# Designing a nanobody against an OmpA-like domain

The target is a bacterial OmpA-like domain-containing protein.

Target sequence: MYGIYFDTGQSVIKPESEAAMSEIAKLLKKEAGMKVNVVGHTDNVGGIDSNMKLSQARADAVVQALVGKYGIGANRLKAYGVGPLAPVASNDTEEGKAKNRRVELVKQ

Starting nanobody, numbered sequentially like the target: QVQLQESGGGLVQAGGSLRLSCAASGNIVSINTMGWYRQAPGKEREFVAAIKPDGRTYYADSVKGRFTISRDNAKNTVYLQMNSLKPEDTAVYYCASLGLPYWGQGTQVTVSS

A model of the two together, with the target as the first chain:
């Protein structure tokens, strides 16, 4: 599982995620038939409606990068936002919140 | 490989009620966040409600106070009780397991004025 990370309130892929993006693209090119869900997440700051929109925007940004920069077929990628509802770390600390501000790729 | 099957949709007059059901083919309802999304013609799919494994629930502002998500872990089934329905609630409703995600085929809800 590869994590792509974001600053608070942002849907711009952080530079430190470029290596993860490249590795994901290599995997998808190697496995030509693989389809993935691109799942956007937020921390728990803000309301549920705004976080659903933000998480969708994060997933969309990753799809746009994979299609545009890396040439992955759009039909292999389906973007979903799940807001703060599937955290991987505690939202009680800034460190945990940072881990939750992410996009994950999940094989269909 | 999990399948989600929605049922309970239909035609209802404004102010009425419907209960949607979502049966999962695998044992996922007790261990995953489960939710409902909806999509009206020509619009983006939008979040409706979710229930976490620990039982906490979340609702979109547009449905809060009118819709109730619940589950039966023994039956591996999620429910959406929809009260005080409005024409704006007209959509295809999709059950989902969030984070993994799996989606159902959708069930049509049509609210007439």
């Amino acid at each position: 599982m590869y994590g792509i990370y974001f600053d608070t309130g942002q849907s711009v892929i952080k530079p430190e995620s470029e290596a993860a993006m490249s590795e994901i693209a290599k995997l998808l090119k190697k496995e030509a038939g693989m389809k993935v869900n691109v799942v956007g997440h937020t921390d728990n700051v803000g309301g549920i409606d705004s976080n659903m929109k933000l998480s969708q925007a994060r997933a969309d940004a990753v799809v746009q990068a994979l299609v545009g920069k890396y040439g992955i077929g759009a039909n292999r990628l389906k973007a979903y936002g799940v807001g703060p509802l599937a955290p991987v770390a505690s939202n009680d600390t800034e460190e945990g919140k940072a881990k939750n501000r992410r996009v994950e790729l999940v094989k269909q | 490989q999990v399948q989600l099957q929605e049922s309970g949709g239909g035609l209802v007059q404004a102010g009425g009620s419907l209960r949607l059901s979502c049966a999962a083919s695998g044992n996922i309802v007790s261990i995953n966040t489960m939710g409902w999304y909806r999509q009206a013609p020509g619009k983006e799919r939008e979040f409706v409600a979710a229930i976490k494994p620990d039982g906490r629930t979340y609702y979109a502002d547009s449905v809060k106070g009118r819709f109730t998500i619940s589950r039966d872990n023994a039956k591996n089934t999620v429910y959406l009780q929809m009260n005080s329905l409005k024409p704006e609630d007209t959509a295809v409703y999709y059950c989902a397991s969030l984070g993994l995600p799996y989606w159902g085929q959708g069930t049509q809800v049509t609210v007439s004025s």

All structures and effects described here are predictions from a structural model, plausible but unverified by experiment.

## The binder's CDR loops and the target's Leu85

With K52V and Y58L in CDR2 and P101L in CDR3, the binder likely ranks far below the starting design, which remains the running best. Originally, the binder's Lys52 grazes the target's Leu85 and Pro87, and Tyr58 rests on Leu85. The binder's Pro101 lies against the target's Asn37, Val39 and Tyr80, with a backbone hydrogen bond to Asn37. The mutant has no reliable docked position, and no single mutation can be blamed.

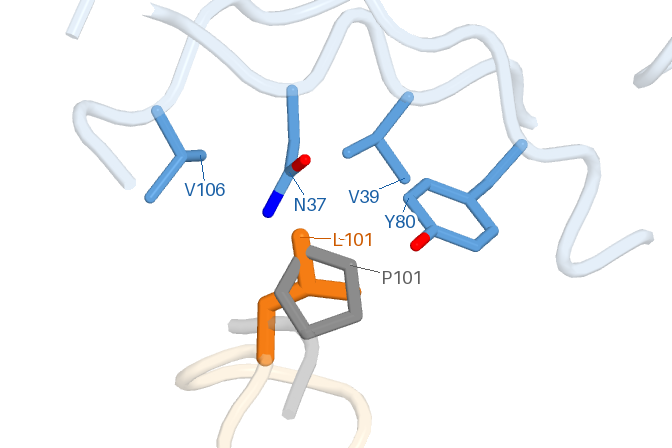
P101L beside the target's Asn37, Val39, Tyr80 and Val106, with the old side chain gray, the new one orange and target residues blue. Each close-up shows one of several predicted models, with close polar atoms joined by dashes; the text goes by what most predictions agree on, which may be fewer bonds.

Against the target, the mutant combining Y58T with the CDR3 mutations L98Q and G99H is predicted to perform far worse than the running best. The binder's Leu98 normally covers the target's Val82 and Leu85, while Gly99 skims Val39 and Ala86. Polar glutamine may suit that hydrophobic patch poorly, and histidine may crowd it, but the model cannot place this mutant with confidence.

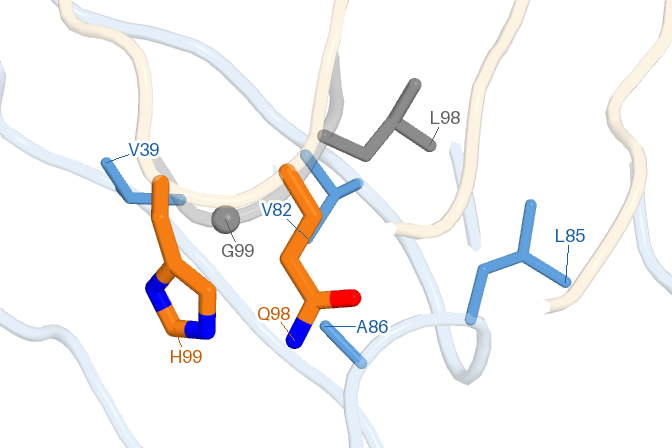
L98Q and G99H, overlaid on the earlier pose, with the target's Val39, Val82, Leu85 and Ala86.

The N32Y mutant is expected to engage the target about as strongly as the running best, and is not kept. Neither side chain at this CDR1 position makes lasting contact. The backbone hydrogen bond from the binder's Pro101 to the target's Asn37 disappears, with no evident net cost.

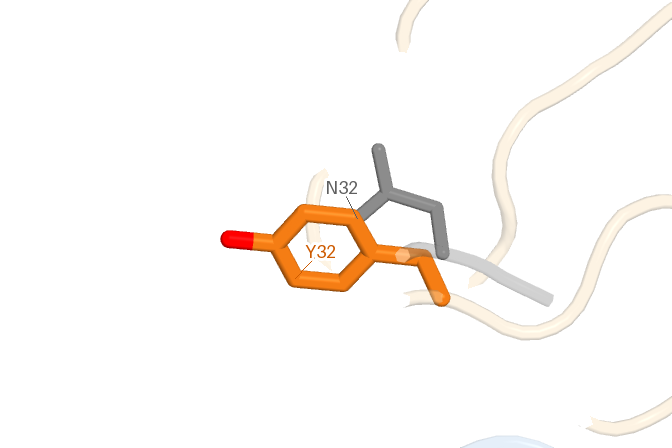
N32Y, with no target residue near enough to draw.

Against the running best, the K52R, Y58T and L98F mutant roughly ties on predicted affinity. The binder's Arg52 reaches the backbone of the target's Pro84, Thr58 touches Ile48 and Leu85, and Phe98 covers the same patch as leucine. The binder's Tyr37 and Ala50 gain packing, but its Asp61 loses its hydrogen bond and packing with the target's Asp49. Gains and losses may cancel, and the mutations are set aside. Since Y58T is tolerated here, it probably does not explain the earlier loss of pose by itself.

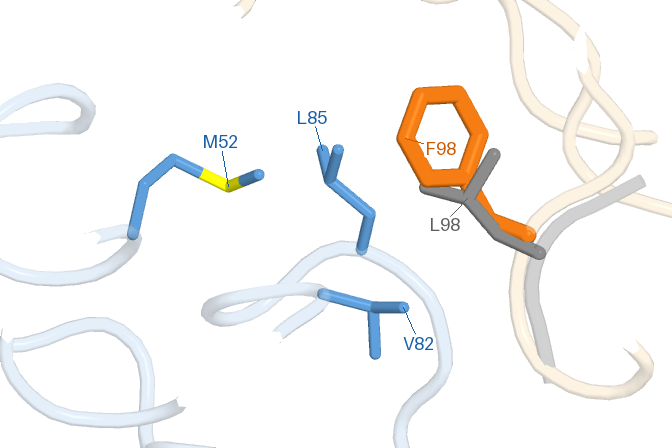
L98F with the target's Met52, Val82 and Leu85.

For A50Y, the predicted binding verdict is strongly unfavorable. The binder's Ala50, at the start of CDR2, only brushes the target's Leu85, yet tyrosine there leaves no dependable pose. The likely reason is space: a methyl group fits where an aromatic ring would keep the surfaces apart. A light contact need not mean there is room to grow.

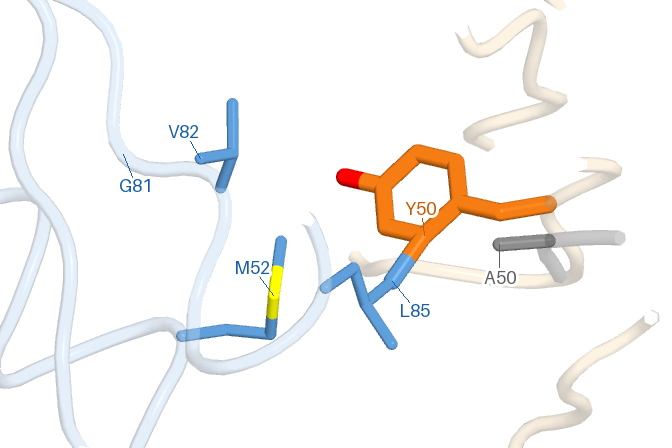
A50Y with the target's Met52, Gly81, Val82 and Leu85.

## CDR3 and the target's strands

With P101K, the binder likely ranks above the running best, and this mutant takes its place. Lysine keeps the backbone hydrogen bond to the target's Asn37 and the packing on Val39. It gives up proline's packing on Asn37 and Tyr80, but extends along Val106 and forms a salt bridge with Glu104. The binder's Trp103 also settles against the target's Val39 and Val82. Lysine seems suited to both parts of this site, with a hydrocarbon stem for the valines and a positive tip for the glutamate, despite the target's nearby Arg102.

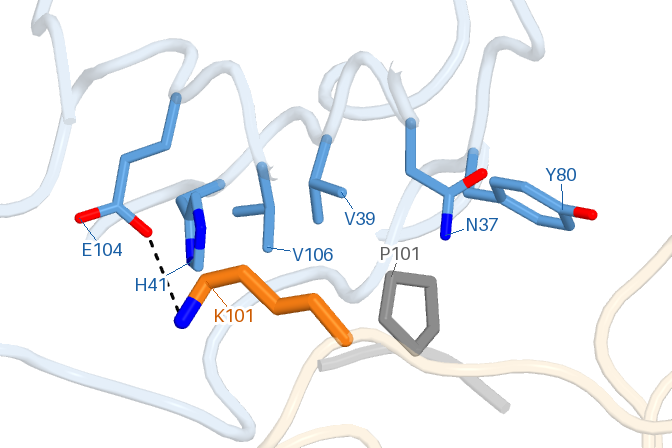
P101K with the target's Asn37, Val39, His41, Tyr80, Glu104 and Val106.

The Y58I, L98M and K101S mutant is predicted to perform far worse than the running best. The binder's Met98 preserves leucine's contacts, while Ile58 holds the target's Ile48 but releases Leu85. Short Ser101 only grazes the target's Asn37 and Val39, losing the salt bridge and backbone hydrogen bond. The binder's Trp103 loses its new packing, and its Arg45 loses a hydrogen bond to the backbone of the target's Ala79. Serine is a plausible cause, though it is not tested alone.

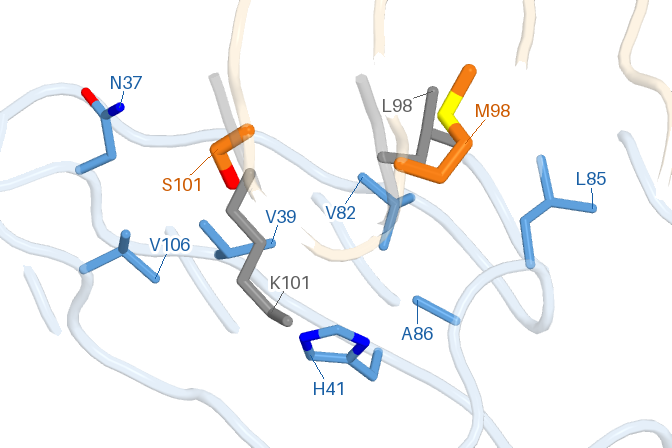
K101S and L98M with target residues including Val39, Val82, Leu85 and Val106.

The Y102Q mutant is expected to engage the target more strongly than the running best, and replaces it. In CDR3, the binder's Tyr102 makes only glancing contact with the target's Asn37, whereas glutamine hydrogen-bonds to the backbone of the target's Lys107. A flexible amide can apparently reach a polar partner that the rigid ring leaves unused.

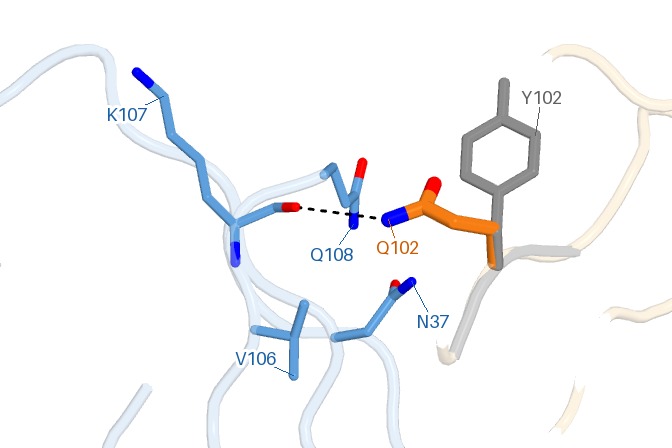
Y102Q with the target's Asn37, Val106, Lys107 and Gln108.

Against the running best, the N32Y, T33V and K101E mutant loses heavily on predicted affinity. The binder's Tyr32 again stays clear of the target. In CDR1, Val33 lacks the hydroxyl with which threonine bonds to the backbone of the target's Leu85. The binder's Glu101 still lies on the target's valines and hydrogen-bonds to Tyr80, but now places a negative charge beside Glu104. The backbone-directed hydrogen bonds of the binder's Arg45 and Gln102 also vanish. Charge repulsion is a reasonable suspect among these simultaneous changes.

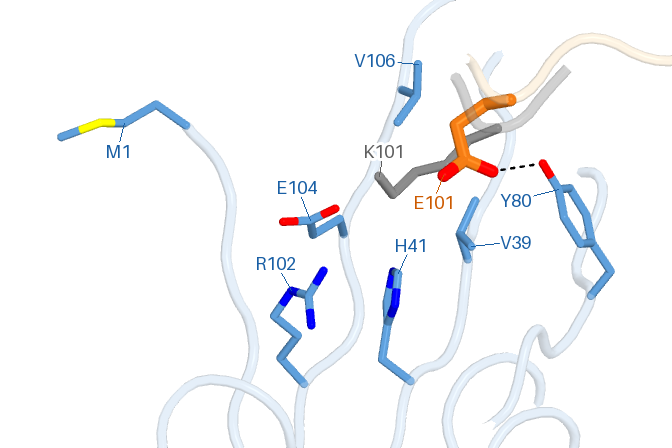
K101E with target residues including Val39, Tyr80, Arg102, Glu104 and Val106.

For L98F, G99V and Q102L together, the computed binding verdict is strongly unfavorable. The binder's Phe98 keeps the hydrophobic contacts, and Val99 only skims the target's Leu85 and Ala86. The binder's Leu102 has no amide to offer the target's Lys107 and makes no lasting contact, while its Lys101 loses the backbone bond to Asn37. CDR3 appears less well anchored, although the cost cannot be divided among the mutations.

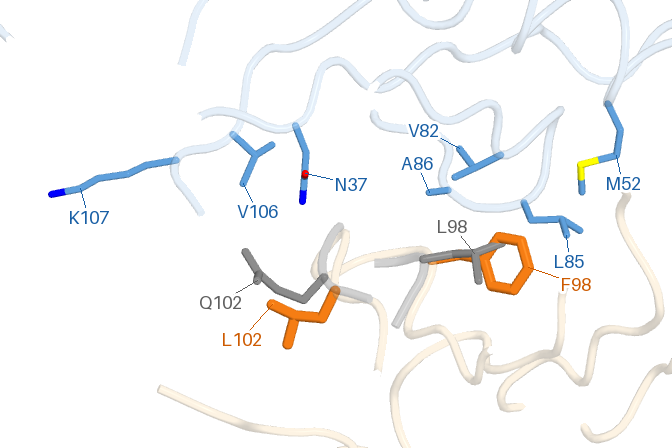
L98F and Q102L with target residues including Val82, Leu85, Val106 and Lys107.

## Around the target's Val82, Leu85 and Ile48

With L98V, the binder likely ranks below the running best. Valine still meets the target's Val82 and Leu85, but the binder's Thr33 loses its hydrogen bond to the Leu85 backbone. The shorter side chain probably fills the space less well, so touching the same residues does not guarantee the same fit.

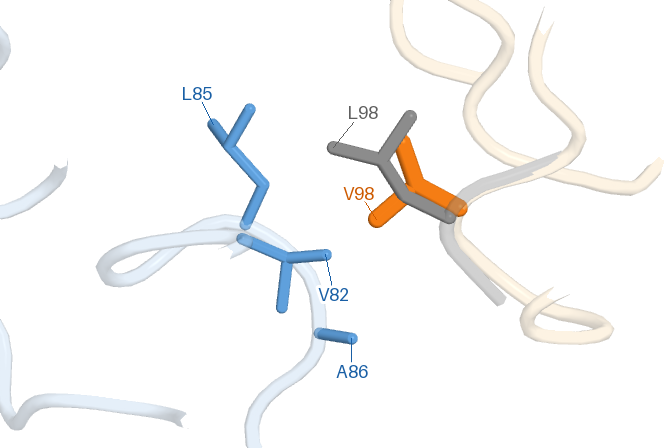
L98V with the target's Val82, Leu85 and Ala86.

The D54G mutant is predicted to perform on par with the running best, and is not retained. This CDR2 position has no steady contact with the target as either aspartate or glycine. A hydrogen bond appears between the binder's Gln1 and the backbone of the target's Gln108, without a clear benefit.

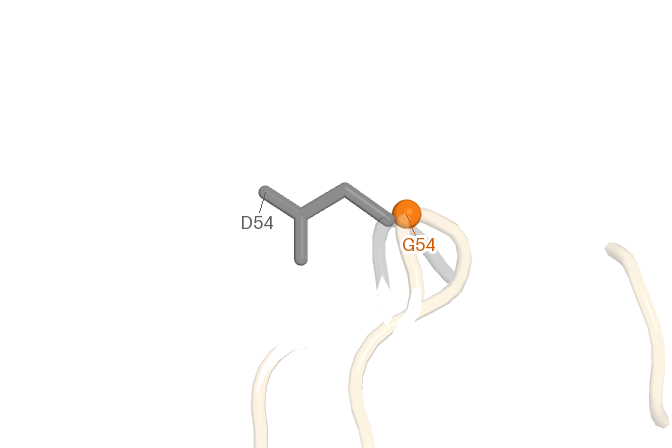
D54G, with no target residue within drawing range.

The I31R, R56G and Y58V mutant is expected to engage the target more strongly than the running best, and all three mutations are carried forward. Binder positions 31 in CDR1 and 56 in CDR2 make no lasting contact before or after. The binder's Val58 keeps tyrosine's packing on the target's helical Ile48 but gives up Leu85. These contacts do not explain the gain, and no mutation can be credited individually.

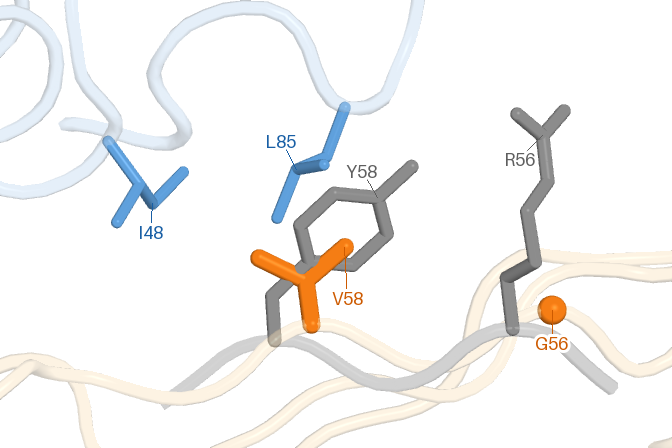
Y58V and R56G with the target's Ile48 and Leu85.

Against the running best, the L98A mutant loses by a wide margin on predicted affinity. No convincing complex is modelled. Alanine removes most of the side chain that covers the target's Val82 and Leu85, which suggests that this packing is central to holding the binder in place.

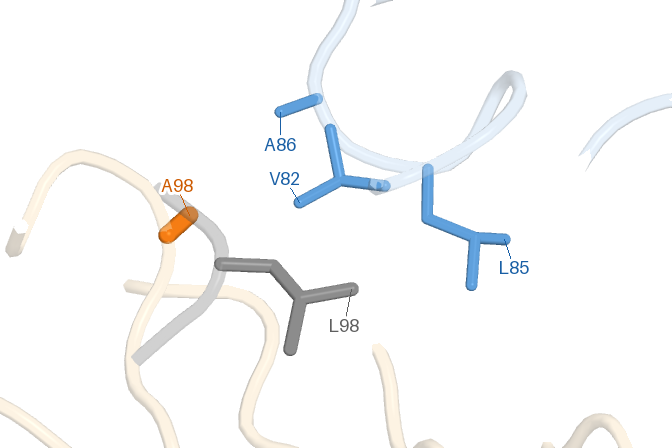
L98A, overlaid on the earlier pose, with the target's Val82, Leu85 and Ala86.

## Along CDR3 and the neighboring CDR1

For Q102Y, the predicted binding verdict is unfavorable. Restoring tyrosine removes the hydrogen bond to the backbone of the target's Lys107 and leaves only a faint touch on Asn37. The reversal supports the inference that glutamine's polar contact matters, even after the changes in CDR1 and CDR2.

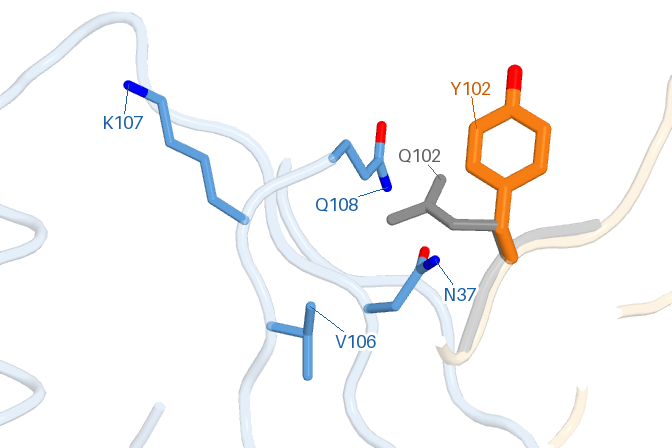
Q102Y with the target's Asn37, Val106, Lys107 and Gln108.

With T33P, the binder likely ranks alongside the running best, so threonine stays. Proline gives up the hydrogen bond to the backbone of the target's Leu85, but its ring nestles against Leu85 and Ala86. Packing seems able to compensate for the bond here, something valine's slight touch may not have achieved.

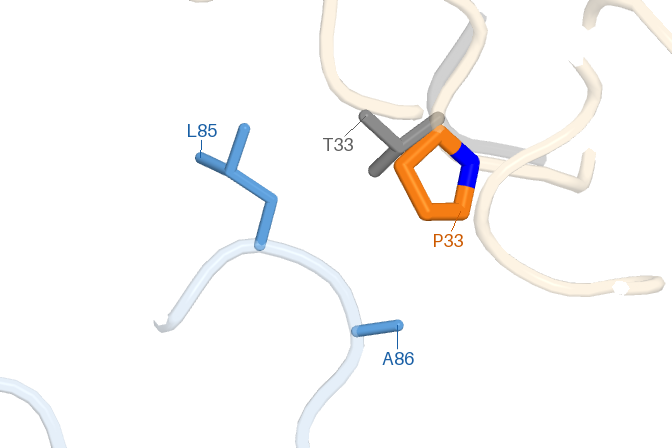
T33P with the target's Leu85 and Ala86.

The L98H mutant is predicted to perform far worse than the running best. Histidine still contacts the target's Val82 and Leu85, but the binder's Thr33 and Tyr37 lose their hydrogen bonds to the backbones of the target's Leu85 and Gly81, respectively. Burying a polar ring on this patch is probably costly and may unsettle its neighbors.

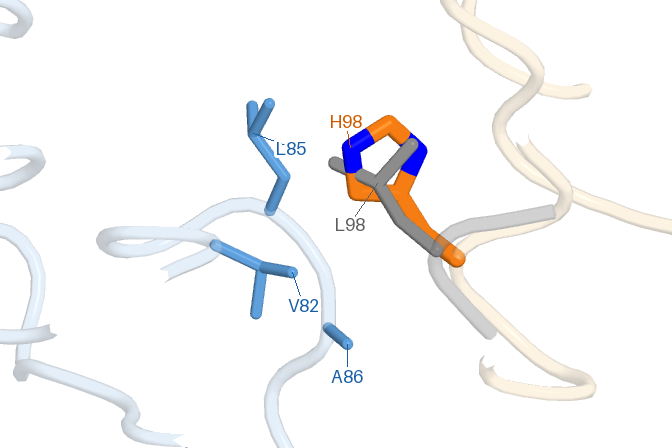
L98H with the target's Val82, Leu85 and Ala86.

The L98E mutant is expected to engage the target far less strongly than the running best, and finds no credible pose. Glutamate would have to shed water to sit on the target's Val82 and Leu85, and neither can offset its charge.

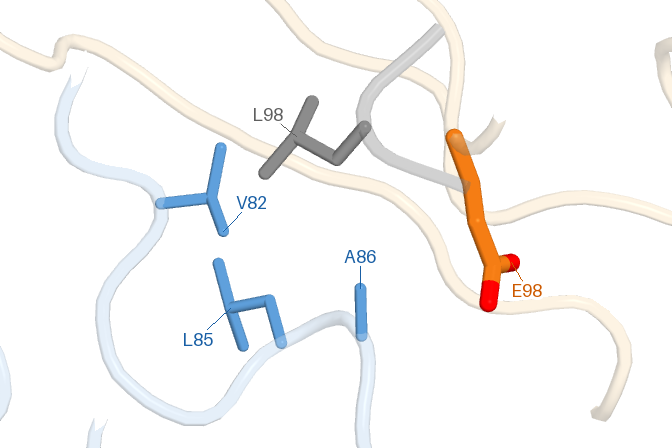
L98E, overlaid on the earlier pose, with the target's Val82, Leu85 and Ala86.

Against the running best, the K101L mutant loses on predicted affinity. Leucine keeps the backbone bond to the target's Asn37 and packs on Val39, His41, Glu104 and Val106, but cannot form the salt bridge. The binder's Trp103 gains packing on the target's Asn37, while its Thr33 loses the bond to Leu85 and its Phe47 leaves Ile48. Hydrophobic contact alone apparently does not replace lysine's charge.

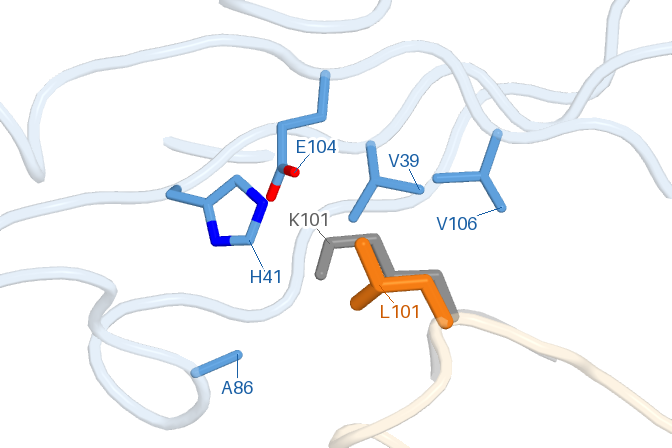
K101L with the target's Val39, His41, Ala86, Glu104 and Val106.

## What the target asks of a binder

The best design overall carries I31R, R56G, Y58V, P101K and Y102Q. It is predicted to bind far better than the starting nanobody, with a confidently modelled interface.

Final sequence: QVQLQESGGGLVQAGGSLRLSCAASGNIVSRNTMGWYRQAPGKEREFVAAIKPDGGTVYADSVKGRFTISRDNAKNTVYLQMNSLKPEDTAVYYCASLGLKQWGQGTQVTVSS

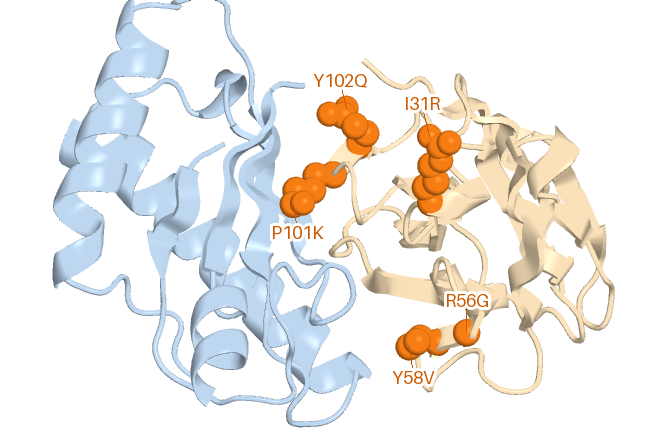
The final complex, with the target pale blue, the binder pale orange and side chains that differ from the start as orange spheres.

The predictions favor a hydrophobic side chain of sufficient size at binder position 98, covering the target's Val82 and Leu85. Leucine is the best supported choice, and phenylalanine is tolerated in one combination. Binder position 101 favors lysine, long enough to cross the target's Val39 and Val106 and pair with Glu104. Position 102 favors glutamine, which reaches the backbone of the target's Lys107. Either threonine or proline serves at binder position 33, and valine at 58 is compatible with packing on the target's Ile48.

The binder's framework supplies much of the remaining interface, although these residues are never varied. Its Tyr37 bonds to the backbone of the target's Gly81, Phe47 covers Ile48, Met52 and Leu85, and Trp103 lies on Val39, Tyr80 and Val82. The binder's Arg45 and Asp61 also touch the target, despite sitting near the like charges of its Lys78 and Asp49.

The predictions disfavor small, polar or charged residues at binder position 98, a bulky ring at 50, and loss of the positive charge at 101 or the amide at 102. Mutations at binder positions 32 and 54, which make no steady contact, bring no predicted gain on their own.